# Minibinder design against a bacterial zinc-finger domain-containing protein

Target sequence: MKQLLEAIALTQDDEIDCSTCLDLVPIYVDRELAGADPARELPALRQHLAVCRECLEEYEALRELARLEAAGGLPGRQELLRQLRQQRPSA

Starting binder, 89 residues: DDEAEEEIEEVIEQLIELLMRHLERDGVPSAPRVVRFFRRLLRRFRSFRPPRRRRRRPPSPPEELVAFARLFLLRGLRALAEVIIEVLQ

Modelled complex:
Amino acid sequence: MKQLLEAIALTQDDEIDCSTCLDLVPIYVDRELAGADPARELPALRQHLAVCRECLEEYEALRELARLEAAGGLPGRQELLRQLRQQRPSA
Amino acid sequence: DDEAEEEIEEVIEQLIELLMRHLERDGVPSAPRVVRFFRRLLRRFRSFRPPRRRRRRPPSPPEELVAFARLFLLRGLRALAEVIIEVLQ
Repeated sequence: MKQLLEAIALTQDDEIDCSTCLDLVPIYVDRELAGADPARELPALRQHLAVCRECLEEYEALRELARLEAAGGLPGRQELLRQLRQQRPSA
Repeated sequence: DDEAEEEIEEVIEQLIELLMRHLERDGVPSAPRVVRFFRRLLRRFRSFRPPRRRRRRPPSPPEELVAFARLFLLRGLRALAEVIIEVLQ
């Protein structure tokens, strides 16, 4: 809730730039996966995604990543740590 | 402290590379888009990281590192956030 309210405050202007958009896209994706309607909650962000291909591509990639994580398609904490230890020998 | 920051940055780079290899190896249908996103993020992170001997007291971490932390910590990607926290201990 606080993160959404902050995003709304940051998007009160009609237009936002790419940096603002990319900072807020994770919140947009979280709201979408929770079954909310972030296009109505963050209309300036939705508008920027409609006209900026680069930001749209990053939004789509983040959405797919979040869906993979929710479905258990990403390695868990212990597996990531195990693989990192194999790549990072203790000096 | 500068050595700790470099180690943290190396861990983040290796973590991104591990995730990219995982997505490619398992043939996940959305993997090409996500892998391209990670490669762009990693490339920006590497090009922004200055050599230590040219320290001018950079005021903040690279924009890509901040975006990476927001992506993983704020979105609740628990496994990845836990790995970052574990390394930062």

The site on this bacterial zinc-finger domain-containing protein was mostly helical. One target stretch, Glu57 to Glu69, mixed leucines with acidic residues. A loop through Gly73 and Pro75 led to another, Arg77 to Arg88, rich in leucine, glutamine and arginine.

All structures and binding effects described here were computed, and none was measured. Every substitution was made in the binder, on the running best.

## Round 1: Leu18Ile, Arg33Leu

Leu18, in helix 1, lay against the target's Gln83 and Leu84. Arg33, in helix 2, touched target Ala61 and formed a salt bridge with Glu60. With Leu18Ile and Arg33Leu swapped in, the binder was predicted to be stronger, and both were kept.

Ile18 also reached target Gln87, while Leu33 retained only Ala61. Nonpolar packing may have compensated for the salt bridge, but neither substitution was tested alone.

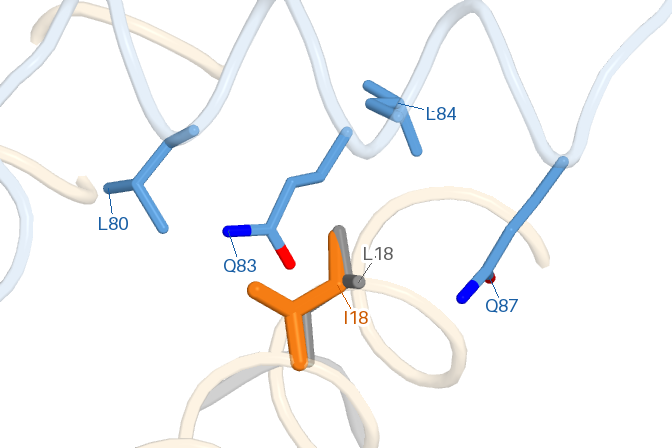
Leu18Ile, with the old side chain gray, the new one orange, and target Leu80, Gln83, Leu84 and Gln87 blue. In every panel, a dashed line is a polar contact in that particular model; only those that persist from model to model count as bonds in the text.

## Round 2: Arg44Lys, Glu86Thr

Arg44, in helix 2, paired with target Asp23. Glu86, in helix 4, paired with target Arg77 and touched Leu81. Between this variant and the running best, neither was the better predicted binder, so the running best stayed.

Lys44 preserved the salt bridge and added contacts with target Ser19 and Leu22, while Thr86 kept only Leu81. Gains and losses may have cancelled.

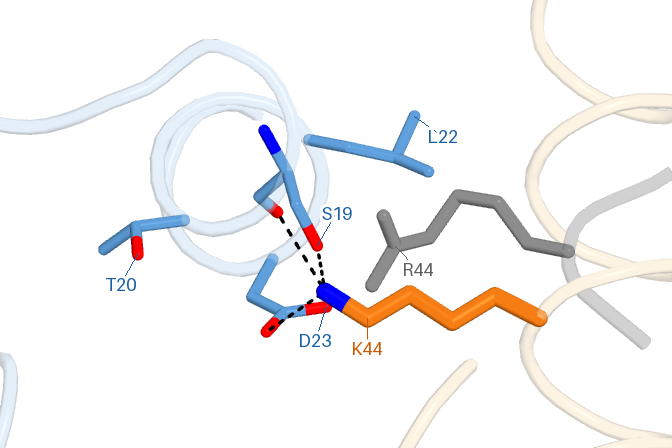
Arg44Lys beside target Ser19, Leu22 and Asp23.

## Round 3: Asp26Pro, Arg44Glu

Asp26, in helix 1, grazed target Gly73, and Arg44 paired with target Asp23. Asp26Pro with Arg44Glu likely made a poorer binder, and both were dropped.

No reliable pose emerged. Proline could have distorted the helix, and glutamate could have repelled the target's aspartate.

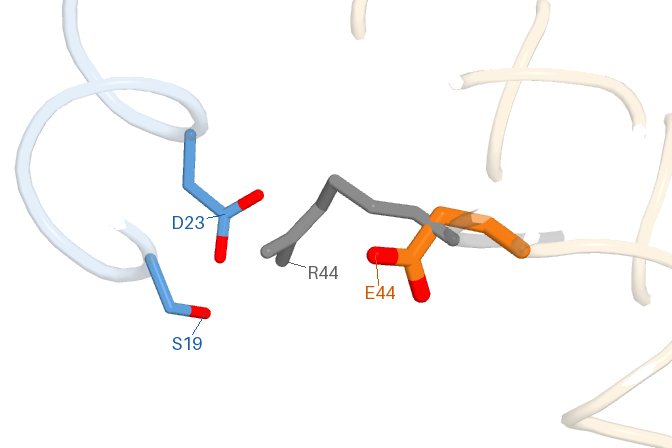
Arg44Glu near target Ser19 and Asp23, with the variant laid onto the earlier pose.

## Round 4: Gln14Glu, Leu77Val, Ala79Leu

Gln14, in helix 1, rested on target Arg88, and loop residue Leu77 on target Leu62 and Leu65. Ala79, in helix 4, brushed target Glu69 and Arg77. The computed outcome was no real change in binding, and none was kept.

Glu14 gained a salt bridge to target Arg88, and Leu79 packed against target Glu69 and Leu80. The shorter Val77 lost target Leu62, perhaps offsetting those gains.

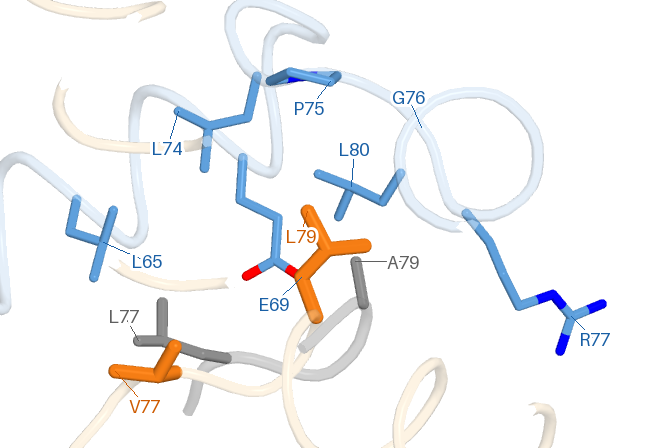
Ala79Leu and Leu77Val among target Leu65, Glu69, Arg77 and Leu80.

## Round 5: Ile18Ala, Leu77Val

Ile18 contacted target Gln83, Leu84 and Gln87, while Leu77 contacted target Leu62 and Leu65. Next to the running best, the variant was predicted to bind worse and was discarded.

Its placement was uncertain. Shortening two hydrophobic side chains probably removed useful packing.

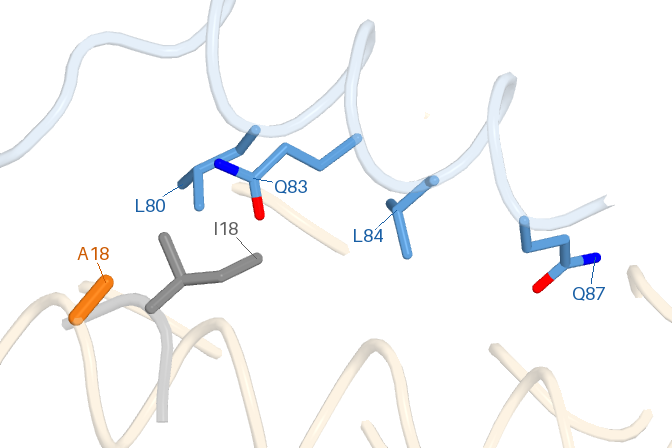
Ile18Ala facing target Leu80, Gln83, Leu84 and Gln87.

## Round 6: Val34Leu, Val87Tyr

Val34, in helix 2, touched target Leu65, and Val87, in helix 4, scarcely reached target Leu81 and Leu84. The binder bearing both substitutions was expected to stick better and became the running best.

Leu34 spread onto target Ala61 and Glu64. Tyr87 covered target Leu81, Leu84, Arg85 and Arg88, hydrogen bonding to the last. Both larger side chains seemed to fill space that valine had left open.

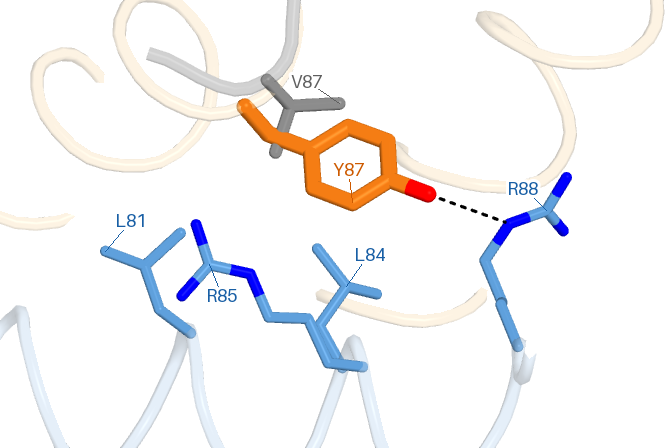
Val87Tyr against target Leu81, Leu84, Arg85 and Arg88.

## Round 7: Phe38Tyr, Leu74Arg

Phe38, in helix 2, lay on target Leu65, while Leu74, in helix 3, had no consistent partner. Swapping in Phe38Tyr and Leu74Arg gave a stronger predicted binder, and both were carried forward.

Tyr38 kept the same contact, and Arg74 formed a salt bridge with target Asp23. That charge pair was a plausible cause, though it was not isolated.

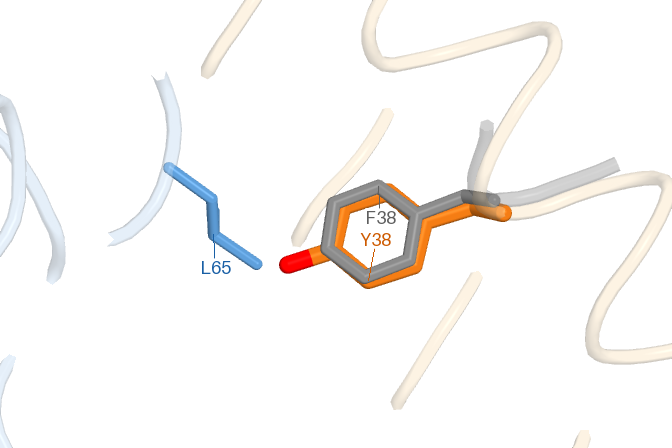
Phe38Tyr beside target Leu65.

## Round 8: Asp26Glu, Ala79Thr

Asp26 and Ala79 made only glancing contact with target Gly73 and Glu69, respectively. Of the two designs, the better predicted binder was the variant, which became the running best.

Glu26 had no lasting contact, but Thr79 hydrogen bonded to target Glu69, and binder Leu23 now met target Leu74. A hydroxyl facing a carboxylate may have helped.

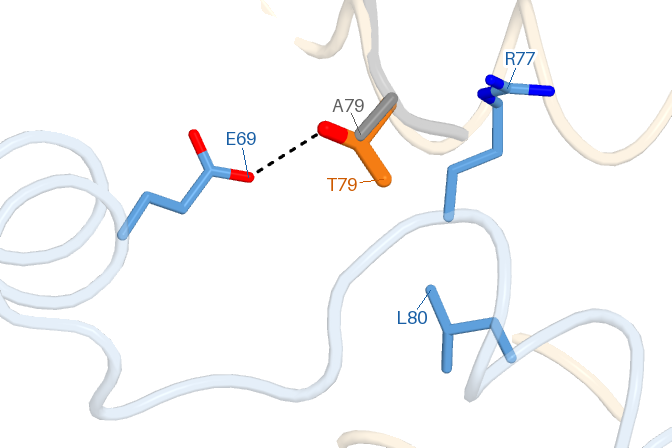
Ala79Thr near target Glu69, Arg77 and Leu80.

## Round 9: Ile18Leu, His22Tyr

Ile18 packed against target Gln83, Leu84 and Gln87. His22, in helix 1, hydrogen bonded to the target's Gly73 backbone and touched Leu74 and Pro75. The variant was likely on par with the running best and was not adopted.

Both replacements reproduced those contacts, suggesting some tolerance for similar shapes, although binder Arg74 lost its salt bridge.

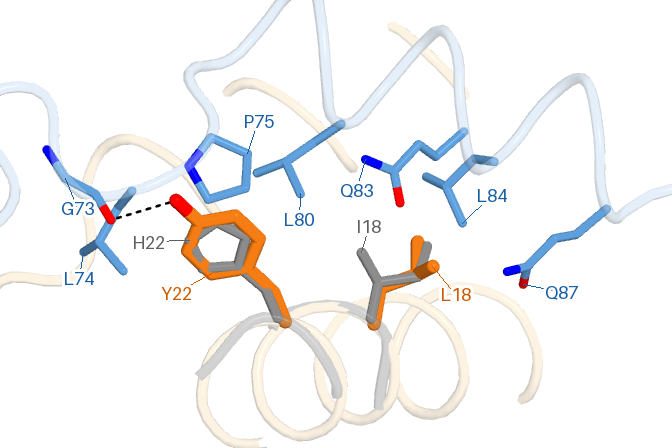
Ile18Leu and His22Tyr with target Gly73, Leu74, Pro75, Gln83, Leu84 and Gln87.

## Round 10: Ser30Arg, Thr79Leu

Loop residue Ser30 hydrogen bonded to target Glu64, and Thr79 to target Glu69. The outcome was a large predicted loss of binding, and the pair was dropped.

Arg30 only skimmed target Leu68, while Leu79 lay against target Leu74, Arg77 and Leu80. Both hydrogen bonds vanished and helix 2 lost some packing, which together may have explained the loss.

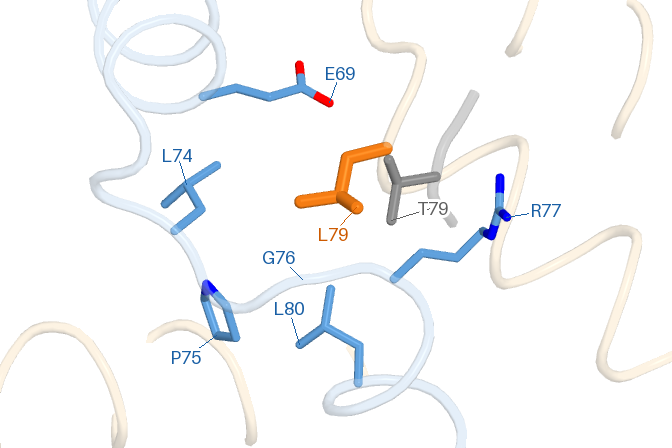
Thr79Leu among target Glu69, Leu74, Arg77 and Leu80.

## Round 11: Leu33Met, Phe37Met

In helix 2, Leu33 covered target Glu57, Glu60 and Ala61, and Phe37 covered target Glu58, Ala61 and Leu62. The variant was computed to bind far worse than the running best and was set aside.

Met33 found no stable partner, and Met37 hardly reached target Glu58 and Leu62. Flexible methionines apparently could not replace the branched and aromatic shapes.

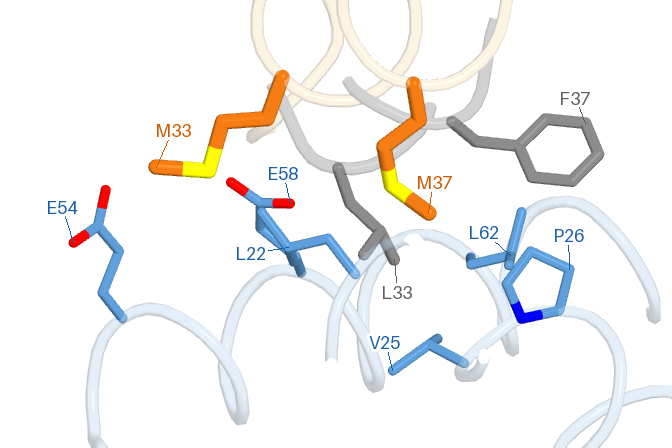
Phe37Met and Leu33Met near target Glu54, Glu58 and Leu62, with the old binder laid onto the new pose.

## Round 12: Leu15Arg, Leu77Phe, Tyr87Phe

Leu15, in helix 1, sat on target Leu80 and Leu84, and Leu77 grazed target Leu62 and Leu65. Tyr87 spanned target Leu81, Leu84, Arg85 and Arg88. This binder was expected to stick far worse, and none was kept.

No dependable pose was found. Placing arginine's charge against two target leucines was a likely problem, but the phenylalanines could also have contributed.

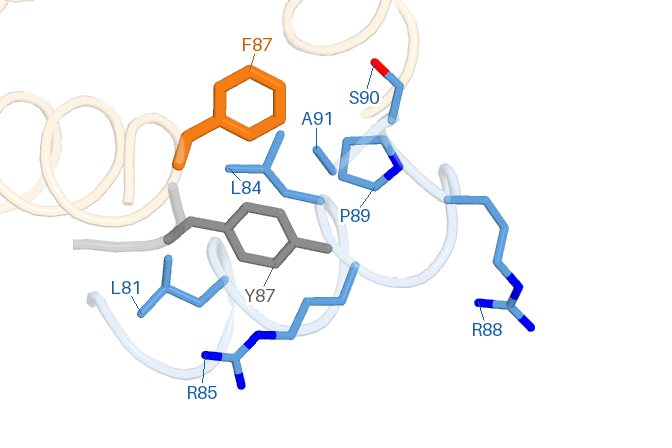
Tyr87Phe beside target Leu81, Leu84, Arg85 and Arg88.

## Round 13: Glu7Arg, Glu10Phe, Ile18Ala

In helix 1, Glu7 brushed target Arg88, Glu10 formed a salt bridge with it, and Ile18 touched target Gln83, Leu84 and Gln87. With all three swapped, the binder ended up much weaker in the prediction and was discarded.

Arg7 had no regular partner, Phe10 just reached target Gln87, and Ala18 just reached target Gln83. Binder Val11 and Gln14 also lost target Arg88. Removing both charge pairing and bulk probably loosened this helix.

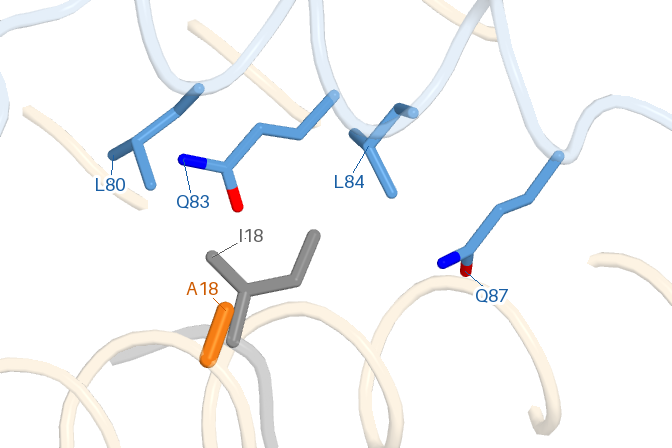
Ile18Ala opposite target Leu80, Gln83, Leu84 and Gln87.

## Round 14: Val11Ala, Leu33Pro

Val11, in helix 1, packed against target Leu84 and Arg88, and Leu33 against target Glu57, Glu60 and Ala61. The running best was by far the better predicted binder and remained in place.

Ala11 nearly lost both partners, and Pro33 kept only target Glu57. Reduced packing, perhaps with helix distortion from proline, was the likely reason.

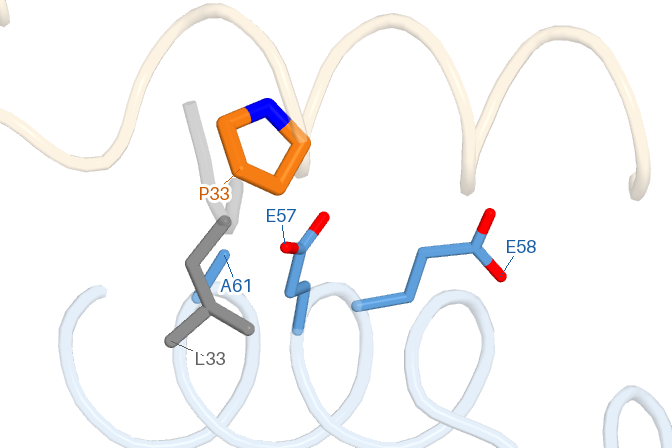
Leu33Pro near target Glu57, Glu58 and Ala61, with the old binder laid onto the new pose.

## Round 15: Leu23Arg, Glu86Leu

Leu23, in helix 1, touched target Leu74, while Glu86 paired with target Arg77 and touched Leu81. The variant was likely a much poorer binder and was dropped.

It could not be placed with confidence, so contacts offered no explanation. Glu86 had been replaced without a net predicted cost in round 2, which cast more suspicion on introducing a charge at position 23.

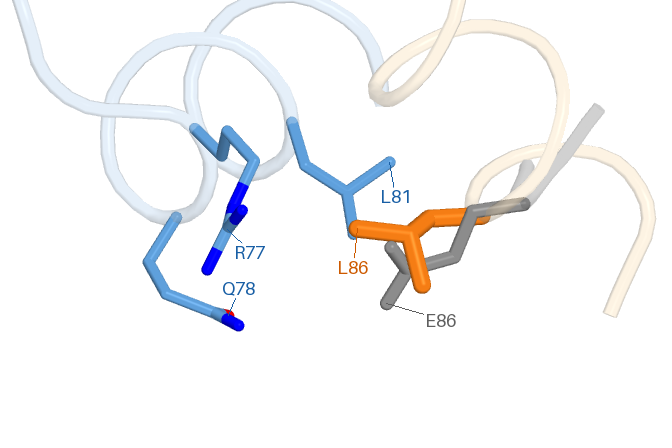
Glu86Leu beside target Arg77, Gln78 and Leu81.

## Round 16: Ser30Arg, Leu41Gln, Arg56Gly

Ser30 hydrogen bonded to target Glu64. Neither Leu41, in helix 2, nor loop residue Arg56 had a steady target contact. The outcome was a predicted gain in binding, and all three were kept.

Arg30 formed a salt bridge with target Glu60, despite nearby target Arg63. Gln41 hydrogen bonded to target Glu58, and Gly56 made no lasting contact. The new polar pairs may have helped, but round 10 suggested that Arg30's effect depended on the accompanying substitutions.

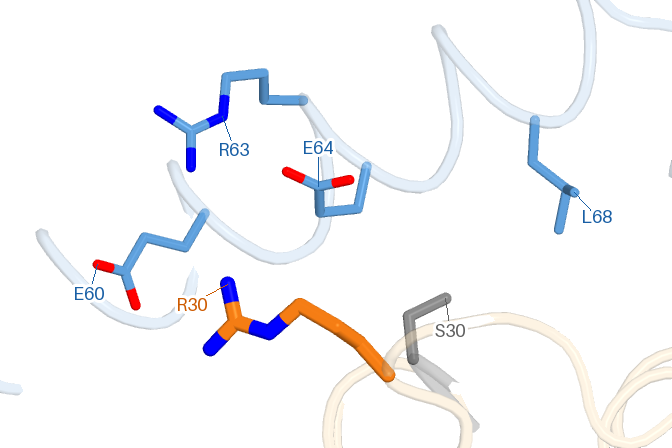
Ser30Arg among target Glu60, Arg63, Glu64 and Leu68.

## Final design

The best design came from round 16 and was predicted to bind far better than the start, with a confidently modelled interface.

Final sequence: DDEAEEEIEEVIEQLIEILMRHLEREGVPRAPLLVRFYRRQLRRFRSFRPPRRRRGRPPSPPEELVAFARLFLRRGLRTLAEVIIEYLQ

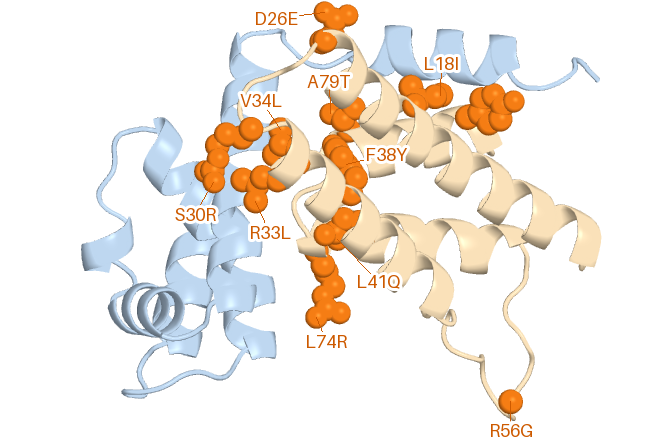
The final complex, with the target pale blue, the binder pale orange, and side chains that differ from the start as orange spheres.

## What the target wants from a binder

The predictions favored two hydrophobic patches, though substitutions were always tested in combination. Around target Leu80, Leu81 and Leu84, they favored aliphatic side chains at binder positions 11, 15, 19 and 83, isoleucine or leucine at 18, and tyrosine at 87. Around target Ala61 and Leu65, they favored binder Leu33, Leu34 and aromatic rings at 37 and 38. Between the patches, histidine or tyrosine at binder position 22 hydrogen bonded to the target's Gly73 backbone.

At the edges, the predictions favored complementary polar groups. Binder Arg30, Arg36, Arg40, Gln41 and Arg44 faced target Glu57, Glu58 and Glu60. Binder Arg74 and Arg75 paired with target Asp23, and binder Thr79 with target Glu69. The target's Arg88 and Arg77 were met by binder Glu10 and Glu86.

The predictions disfavored combinations that shrank binder positions 11 or 18 to alanine, put methionine at 33 and 37, introduced helical prolines, placed arginine against target leucines from 15 or 23, or reversed the charge at 7 or 44.